# Designing an antibody Fv against the Grb7 Ras-associating domain

The starting design is an antibody Fv modelled on the Ras-associating domain of human growth factor receptor-bound protein 7 (Grb7). Every structure and outcome here is a computer prediction, not a laboratory result.

Target: RPHVVKVYSEDGACRSVEVAAGATARHVCEMLVQRAHALSDETWGLVECHPHLALERGLEDHESVVEVQAAWPVGGDSRFVFRKNFA

Starting design: VH: QVQLQESGPGLVKPSQTLSLTCSFSGFSLSEENVIPGWIRQPSGKGLEWLAYIYWDDEKDYNPSLKSRLTISKDTSKNQVSLKITSVTAADTAVYFCARILQGALFYWGQGTLVTVSS VL: DIQMTQSTSSLSASVGDRVTITCRASQRVGRFLAWYQQKPGKAVKLLIYYADNLKSGVPSRFSGSGSGTDYTLTISSLQQEDFATYFCQQEYSDSTTFGQGTKLEIK

A model of the two together, with the target as the first chain:
Amino acid sequence: RPHVVKVYSEDGACRSVEVAAGATARHVCEMLVQRAHALSDETWGLVECHPHLALERGLEDHESVVEVQAAWPVGGDSRFVFRKNFA
Amino acid sequence: QVQLQESGPGLVKPSQTLSLTCSFSGFSLSEENVIPGWIRQPSGKGLEWLAYIYWDDEKDYNPSLKSRLTISKDTSKNQVSLKITSVTAADTAVYFCARILQGALFYWGQGTLVTVSS
Amino acid sequence: DIQMTQSTSSLSASVGDRVTITCRASQRVGRFLAWYQQKPGKAVKLLIYYADNLKSGVPSRFSGSGSGTDYTLTISSLQQEDFATYFCQQEYSDSTTFGQGTKLEIK
């Protein structure tokens, strides 16, 4: 069952990605690098951002993106950000 | 060093408006991820959230009190204010200002007691 | 509104004990849960944020767990300075709420 996940870049541009329910943060990062024709860079990662909580958290490679999104706060402006310089 | 300091009237008569101010140092209210708020605690009771104000001036209020609450900020003075209208004895409490960071209230003021009494 | 219930209002323990304080949410709040400590006449202090992250400067004997509706704060070896009231709080909804508090007393 495909899921649509919106991912933002730091400049505010938004992309929608169709993924399987078990898609990992690593898989989504690989898809975004390929689709953007960006140079392969192992430092790319996904960050969940919750502006109304002043909270940012980088996803680990194994985490399910769909499950993380499903747990997001209600009514917030939560989003995924595709970010270089994964620490 | 981050400091939050509440200022309030101490004593307020029933039916009047309670006004509180929180002064901040160690950060600026004009910064994008600064989210201050107010919490109160009646004597010997638990904590009750009142309001948050966001960097873009959006506001969240405790829905049970929303009709009587107004939160505002003055970035030039680095202050946040709270007003509670039509107070009763039930509004007697210690009032804390605080700031969200990383999904929790990382910074708290020392609190100021407000007593509603004739 | 999400109700946060701390079913134990008061708990007695001795120095050196392992203490567990529980908090239940009326609906799922995920990882958006924090724990606070308050001593009489003192300001409130954050202990745990995002369900299990220890705030910098808080002793490592404090830990948090849970991720659905049932959460615990654990003190692995109770110290004299840990006698206080403990509150949980959810930030999952736009109407944040606190538990009623659990007072930890000297046995």
């Amino acid at each position: 069952r495909p899921h649509v996940v919106k991912v933002y870049s730091e400049d505010g541009a938004c992309r929608s990605v169709e993924v399987a329910a078990g898609a990992t943060a690593r898989h989504v990062c690989e898809m975004l690098v390929q689709r953007a024709h960006a140079l392969s860079d192992e430092t790319w990662g996904l960050v969940e951002c919750h502006p109304h909580l002043a909270l940012e958290r980088g996803l680990e490679d194994h985490e399910s993106v769909v499950e993380v999104q499903a747990a997001w706060p209600v009514g917030g402006d939560s989003r995924f950000v595709f970010r270089k310089n994964f620490a | 060093q981050v400091q939050l300091q509440e200022s309030g009237p101490g004593l307020v008569k029933p039916s009047q408006t309670l006004s509180l101010t929180c002064s901040f140092s160690g950060f600026s209210l004009s910064e994008e991820n600064v989210i201050p708020g107010w919490i109160r605690q009646p004597s010997g009771k638990g904590l009750e959230w009142l309001a948050y104000i966001y960097w873009d001036d959006e506001k969240d209020y405790n829905p049970s009190l929303k009709s009587r609450l107004t939160i505002s900020k003055d970035t030039s003075k680095n202050q946040v204010s709270l007003k509670i209208t039509s107070v009763t004895a039930a509004d007697t409490a210690v009032y804390f200002c605080a700031r969200i960071l990383q999904g929790a209230l990382f910074y708290w003021g020392q609190g100021t007691l407000v007593t509603v009494s004739s | 509104d999400i109700q946060m219930t701390q079913s134990t209002s008061s708990l007695s323990a001795s120095v050196g004990d392992r203490v567990t304080i529980t908090c239940r949410a009326s609906q799922r709040v995920g990882r958006f849960l924090a724990w606070y400590q308050q001593k009489p006449g003192k300001a409130v202090k954050l202990l745990i944020y995002y369900a299990d992250n220890l705030k910098s400067g808080v002793p490592s004997r404090f830990s948090g767990s849970g991720s659905g509706t049932d959460y615990t704060l654990t003190i692995s070896s109770l110290q004299q300075e840990d006698f206080a009231t403990y509150f949980c709080q959810q930030e999952y909804s736009d109407s944040t709420t606190f538990g009623q508090g659990t007072k930890l007393e000297i046995k």

Numbering is sequential along each chain. Binder residues are marked VH or VL, and unmarked residues belong to the target.

The Fv surrounds the target's His52–Leu53 loop. VH Ile35 and VH Tyr54 rest against His52, while VH Ile100, VL Phe32 and VL Glu91 meet Leu53. VH Gln102 and VH Gly103 pair with the target backbone there. VL Tyr50 reaches the neighbouring strands, and VL Tyr92 lies along the Trp72–Val74 loop. Each variant is made from the baseline, the best design so far, and compared with it.

## The loops around target Leu53

Problem: VH Asn33 grazes Ala54, and VH Gln102 forms backbone hydrogen bonds with Leu53 and Ala54. Is predicted binding better, worse or the same with VH N33V and VH Q102G?

Solution: Far worse. The variant cannot be placed reliably on the target. Glycine may loosen CDR-H3, though the mutations' effects cannot be separated.

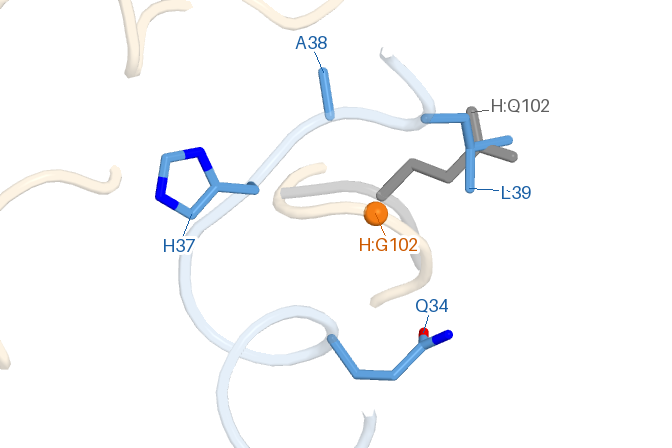
VH Q102G, with the old binder laid onto the new pose, shows the old residue in gray, the new in orange, and target Gln34, His37, Ala38 and Leu39 in blue. Each close-up shows one of several predicted models, with close polar atoms joined by dashes; the description keeps to bonds found in a majority of the models.

Problem: VH Leu101 brushes Leu53 and Ala54, VL Tyr50 hydrogen-bonds to Glu48 and Arg57, and VL Tyr92 covers Trp72–Val74. How do VH L101Y, VL Y50K and VL Y92W alter the interaction?

Solution: The predicted interaction is greatly diminished, with no dependable arrangement. Lysine may repel Arg57, and the larger rings may not fit.

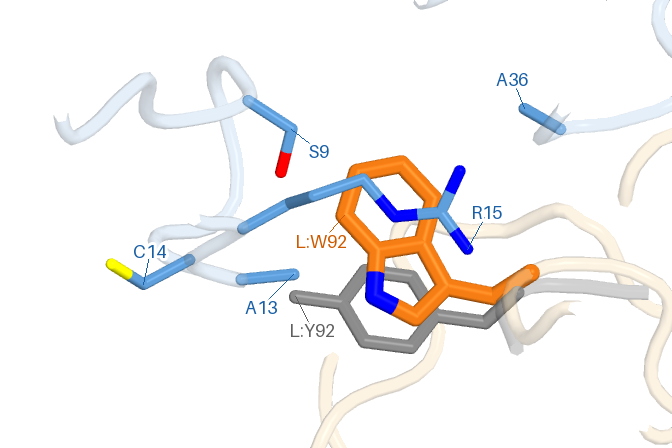
VL Y92W appears with target Ala13, Cys14 and Arg15, the old binder overlaid on the new pose.

Problem: VH Ile35 touches His52 and Ala54, while VL Phe32 spans His50, Leu53, Leu55, Trp72 and Pro73. Are VH I35T and VL F32L expected to weaken binding?

Solution: Yes, predicted binding is worse. Threonine hydrogen-bonds to the His52 backbone, but leucine reaches only Leu53 and Pro73. New VH contacts apparently cannot replace the ring's broad packing.

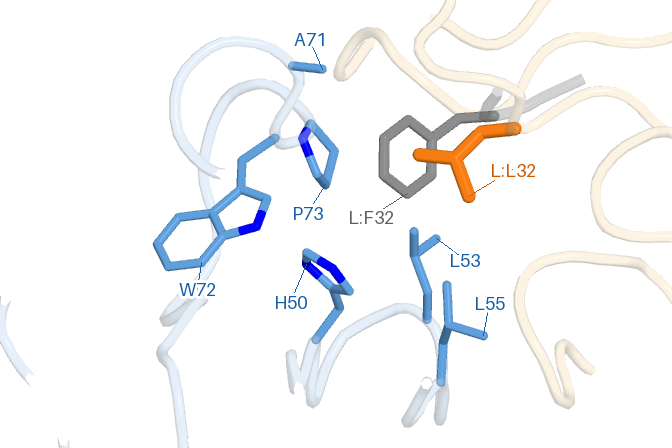
VL F32L is shown with target His50, Leu53, Leu55 and Pro73.

Problem: VH Gln102 pairs with the Leu53–Ala54 backbone, and VL Lys55 in CDR-L2 has no lasting contact. Do VH Q102L and VL K55R improve complementarity?

Solution: No, modelled binding worsens. Leucine gains packing against Leu55 but loses the Leu53 backbone bond, while arginine stays off the target. Glutamine may better support the loop's shape.

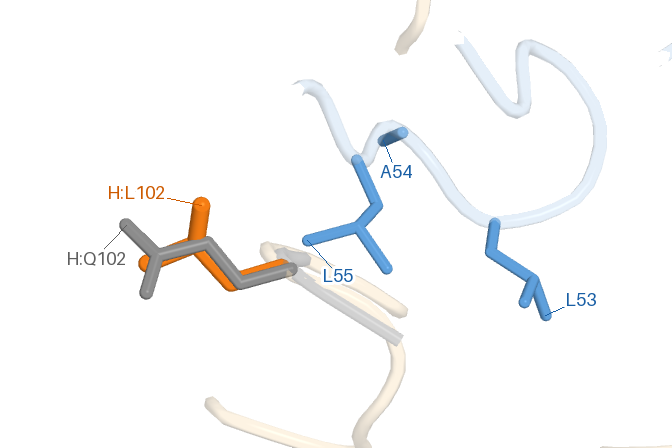
VH Q102L is shown with target Leu53, Ala54 and Leu55.

Problem: VH Ile100 and VL Phe32 flank Leu53, and VL Tyr92 follows Trp72–Val74. With VH I100F, VL F32Y and VL Y92F as the only differences, would predicted binding remain the same?

Solution: No, it is predicted to fall sharply, leaving the pose uncertain. Extra bulk may crowd Leu53, and the hydroxyl removed from VL Tyr92 could also matter.

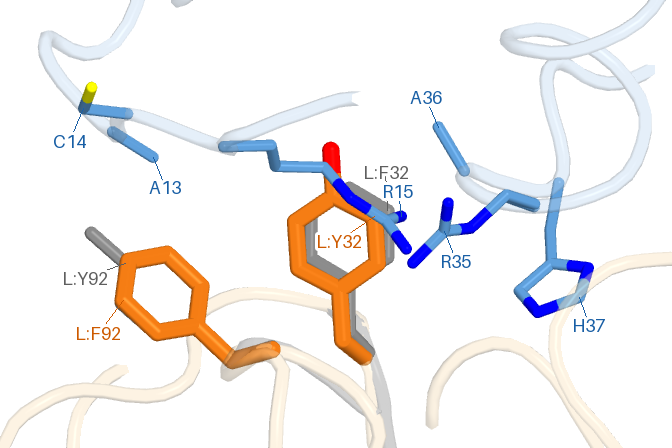
VL F32Y and VL Y92F appear with target Ala13–Arg15 and Arg35–His37, the old binder overlaid on the new pose.

## Where CDR-L3 meets CDR-H3

Problem: VL Glu91 lies against Leu53, while VH Asp56 and VL Ala51 make no steady contact. Is computed binding increased, decreased or unchanged by VH D56N, VL A51L and VL E91Y?

Solution: About unchanged, so the baseline stays. Tyrosine still meets Leu53 and VH Ile35 joins it, but VL Phe32 leaves His50 and Leu55. Gains and losses may cancel.

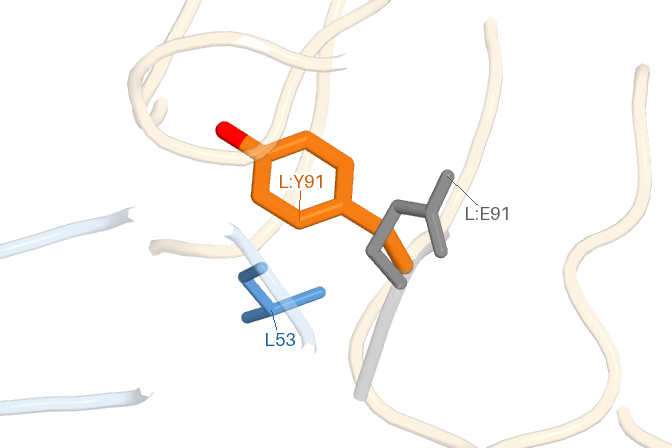
VL E91Y is shown beside target Leu53.

Problem: VH Ile100 touches Leu53, and VL Tyr92 covers Trp72–Val74. Is a variant with VH I100W and VL Y92V predicted to bind better, worse or the same?

Solution: Far worse, and no convincing pose emerges. Tryptophan may overfill the space beside Leu53, while valine offers much less surface than tyrosine.

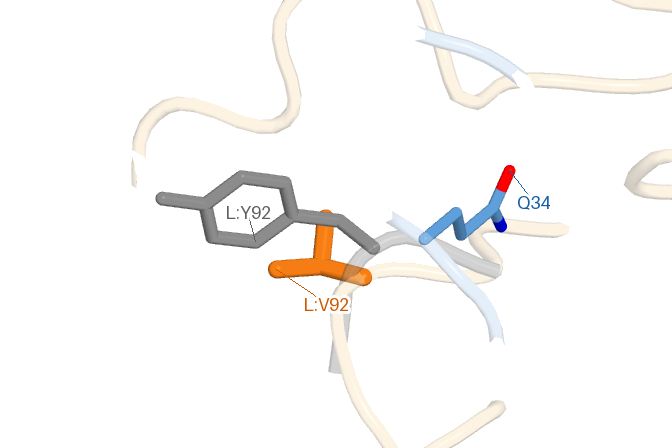
VL Y92V appears with target Gln34, the old binder overlaid on the new pose.

Problem: VH Leu101 skims Leu53 and Ala54, and VL Glu91 presses against Leu53. How do VH L101A and VL E91L alter the interaction?

Solution: The predicted interaction is enhanced, and both mutations enter the baseline. Each position keeps its contacts, and VH Ile35 now reaches Leu53. Replacing a carboxylate beside this hydrophobic residue plausibly avoids the cost of burying a charge, though alanine may contribute.

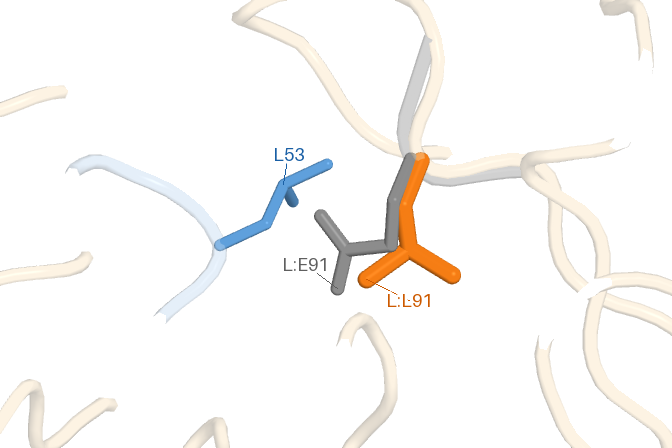
VL E91L is shown beside target Leu53.

## Target His52 and its surroundings

Problem: In CDR-H2, VH Asp56 has no stable contact and VH Glu58 grazes His52. Are VH D56N and VH E58K expected to weaken binding?

Solution: No, predicted binding is slightly better, and both are kept. Asparagine stays off the target and lysine only brushes Gly75, so contacts explain little. Less negative charge near Asp77 may help.

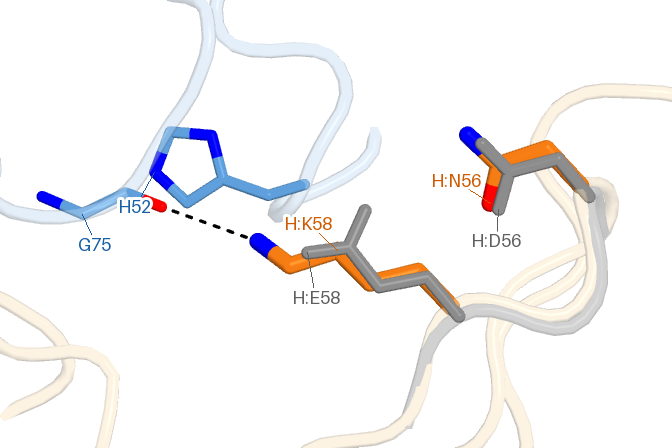
VH E58K and VH D56N are shown with target His52 and Gly75.

Problem: VH Ile35, VH Ile100 and VL Phe32 all touch Leu53. Do VH I35N, VH I100Y and VL F32L improve complementarity?

Solution: No, modelled binding worsens greatly, without a trustworthy pose. Changing polarity and size together probably disrupts the pocket around Leu53.

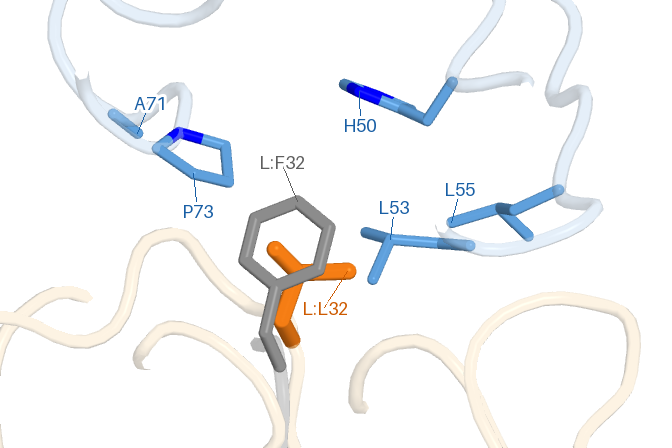
VL F32L is drawn with target His50, Leu53, Leu55 and Pro73.

Problem: VH Tyr54 rests on His52, VH Lys58 brushes Gly75, and VH Gln102 pairs with Leu53 and Ala54. Would predicted binding remain the same with VH Y54R, VH K58L and VH Q102V?

Solution: No, it is predicted to decrease slightly. Arginine keeps His52 and adds a salt bridge to Asp77, while leucine makes no lasting contact. Valine loses the Leu53 backbone bond and VH Ile35 slips off Leu53, perhaps outweighing the bridge.

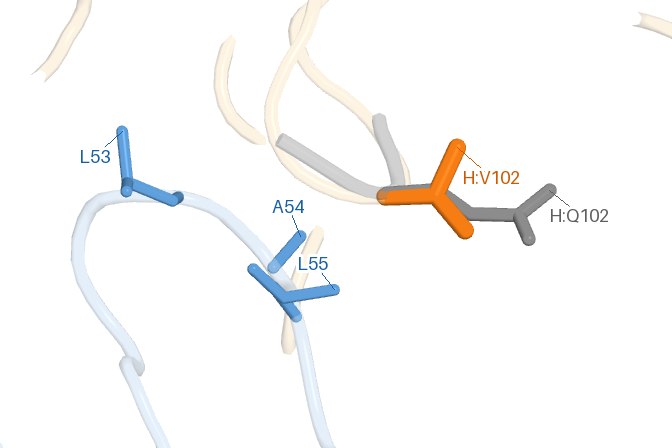
VH Q102V is shown with target Leu53, Ala54 and Leu55.

Problem: VH Pro36 in CDR-H1 and VL Asp52 in CDR-L2 lack steady contacts, while VL Asp94 in CDR-L3 grazes Val74. Is computed binding increased, decreased or unchanged by VH P36V, VL D52S and VL D94K?

Solution: Increased, and all are carried forward. VL Lys94 lies against Gly75 and hydrogen-bonds to its backbone, while VH Lys58 gains a salt bridge to Asp77. A less acidic binder may suit this edge, but no mutation can be credited alone.

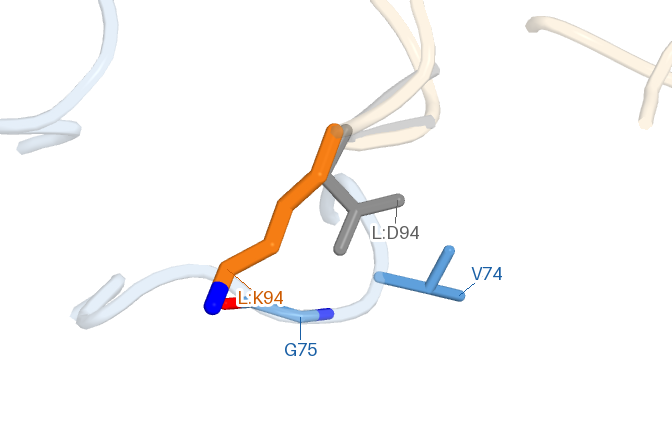
VL D94K is shown with target Val74 and Gly75.

Problem: VH Ile35 touches His52 and Leu53, and VH Tyr54 meets His52. How do VH I35Q and VH Y54T alter the interaction?

Solution: The predicted interaction is slightly diminished. Glutamine hydrogen-bonds to the His52 backbone, but threonine loses contact, and VL hydrogen bonds to Arg57 and Trp72 disappear. The new bond seems to repay only part of the loss.

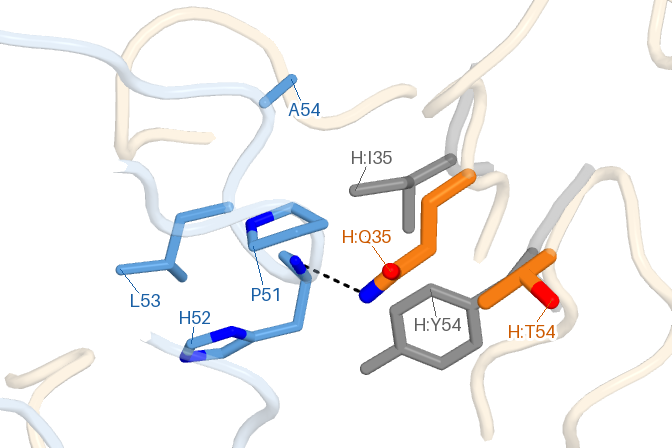
VH I35Q and VH Y54T are shown with target Pro51–Ala54.

## The VL face of the interface

Problem: VL Tyr50 lies over Leu55 and hydrogen-bonds to Arg57, while VL Tyr92 packs and bonds along Trp72–Val74. Are VL Y50K and VL Y92I expected to weaken binding?

Solution: Yes, predicted binding is far worse. Lysine retains only Leu55, and isoleucine keeps just Pro73 and the Val74 backbone bond. Neither seems to replace tyrosine's combination of a flat ring and a hydroxyl.

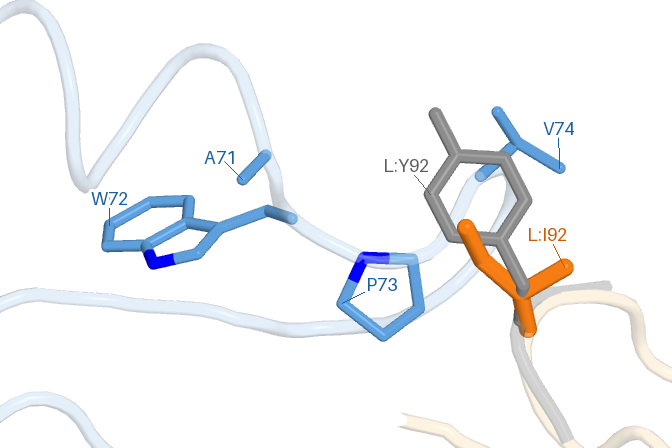
VL Y92I is shown with target Ala71–Val74.

Problem: VL Lys94 holds Gly75, and VL Ser95 has no regular partner. Do VL K94S and VL S95D improve complementarity?

Solution: No, modelled binding is about unchanged, and the baseline stays. Serine merely brushes Val74, and aspartate stays clear. VH Lys58 trades its Asp77 bridge for a bond to the Gly75 backbone, possibly compensating.

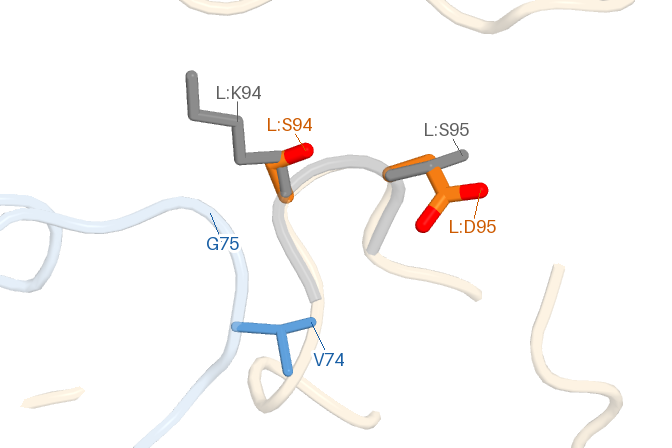
VL K94S and VL S95D are shown with target Val74 and Gly75.

Problem: VH Ile35 and VL Phe32 help enclose Leu53, whose backbone pairs with VH Gln102. Would predicted binding remain the same with VH I35T, VH Q102L and VL F32I?

Solution: No, a large decrease is predicted. Threonine bonds to the His52 backbone and leucine preserves the backbone pairing, but isoleucine misses His50 and Leu55. VL Tyr92 also loses Val74 and the Asp77 bridge breaks, suggesting that the disturbance spreads.

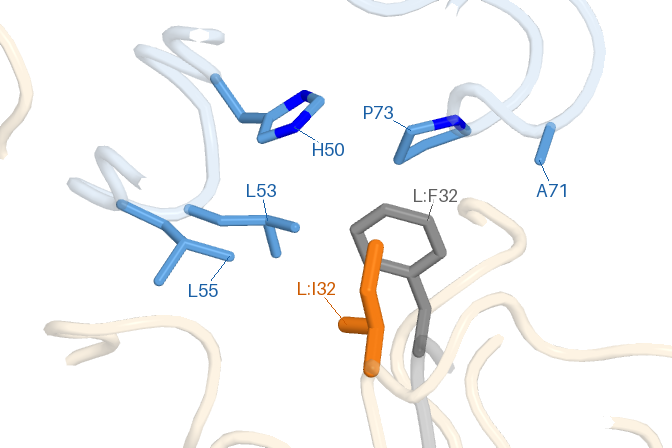
VL F32I is shown with target His50, Leu53, Leu55 and Pro73.

Problem: VH Lys58 bridges to Asp77, VH Ala101 skims Leu53 and Ala54, and VL Leu91 meets Leu53. Is computed binding increased, decreased or unchanged by VH K58E, VH A101L and VL L91V?

Solution: Essentially unchanged, so none is kept. The bridge disappears, VH Leu101 remains marginal, and valine still touches Leu53. New contacts from VL Arg28 to Ala70 and VL Lys94 to His52 may compensate. The result hints that removing VL Glu91 matters more than shortening VH Leu101.

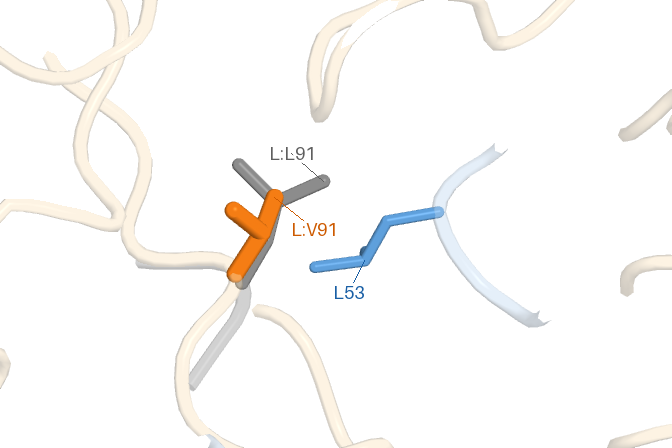
VL L91V is shown beside target Leu53.

Problem: VL Tyr50 contacts Leu55 and bonds to Arg57, and VL Leu91 touches Leu53. Is predicted binding better, worse or the same with VL Y50W and VL L91W?

Solution: Worse. The tryptophans keep the packing partners, but the Arg57 hydrogen bond is gone. VL Phe32 loses Leu55 and VL Tyr92 its Trp72 bond, perhaps because the larger rings displace their neighbours.

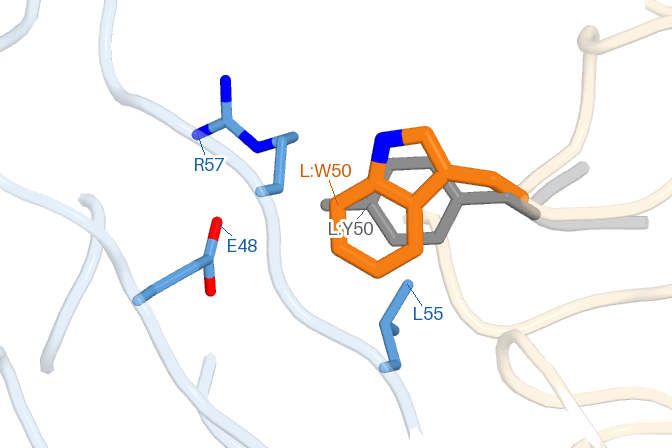
VL Y50W is shown with target Glu48, Leu55 and Arg57.

## The whole interface

The best design carries VH P36V, D56N, E58K and L101A with VL D52S, E91L and D94K. It is predicted to bind far better than the start, with a confidently modelled interface.

Final design: VH: QVQLQESGPGLVKPSQTLSLTCSFSGFSLSEENVIVGWIRQPSGKGLEWLAYIYWNDKKDYNPSLKSRLTISKDTSKNQVSLKITSVTAADTAVYFCARIAQGALFYWGQGTLVTVSS VL: DIQMTQSTSSLSASVGDRVTITCRASQRVGRFLAWYQQKPGKAVKLLIYYASNLKSGVPSRFSGSGSGTDYTLTISSLQQEDFATYFCQQLYSKSTTFGQGTKLEIK

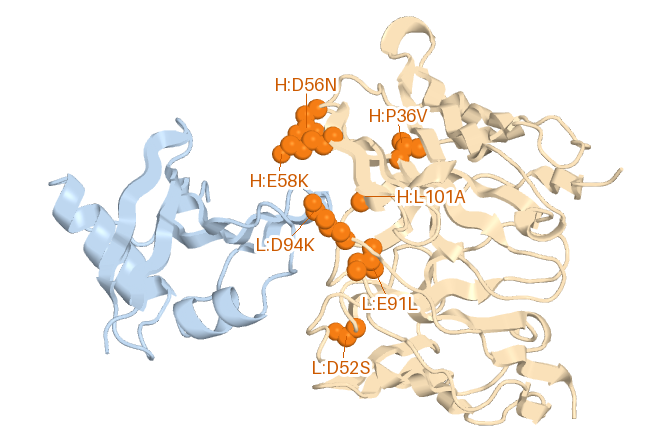
The final complex shows the target in pale blue, the binder in pale orange, and side chains that differ from the start as orange spheres.

The predictions favor a close hydrophobic fit around Leu53: isoleucine at VH 35 and VH 100, phenylalanine at VL 32, and a modest aliphatic side chain such as leucine or valine at VL 91. They also favor glutamine at VH 102, where the backbones pair, and tyrosines at VH 54, VL 50 and VL 92, facing His52, Arg57 and Trp72–Val74 respectively. A less acidic rim near Gly75 and Asp77 appears helpful, although neither VH Lys58 nor VL Lys94 looks essential.

The predictions argue against aromatic bulk at VH 100, polar residues at VH 35, and replacing VH Gln102, VL Phe32 or the contact tyrosines. These mutations all come in combinations, so each preference remains an inference.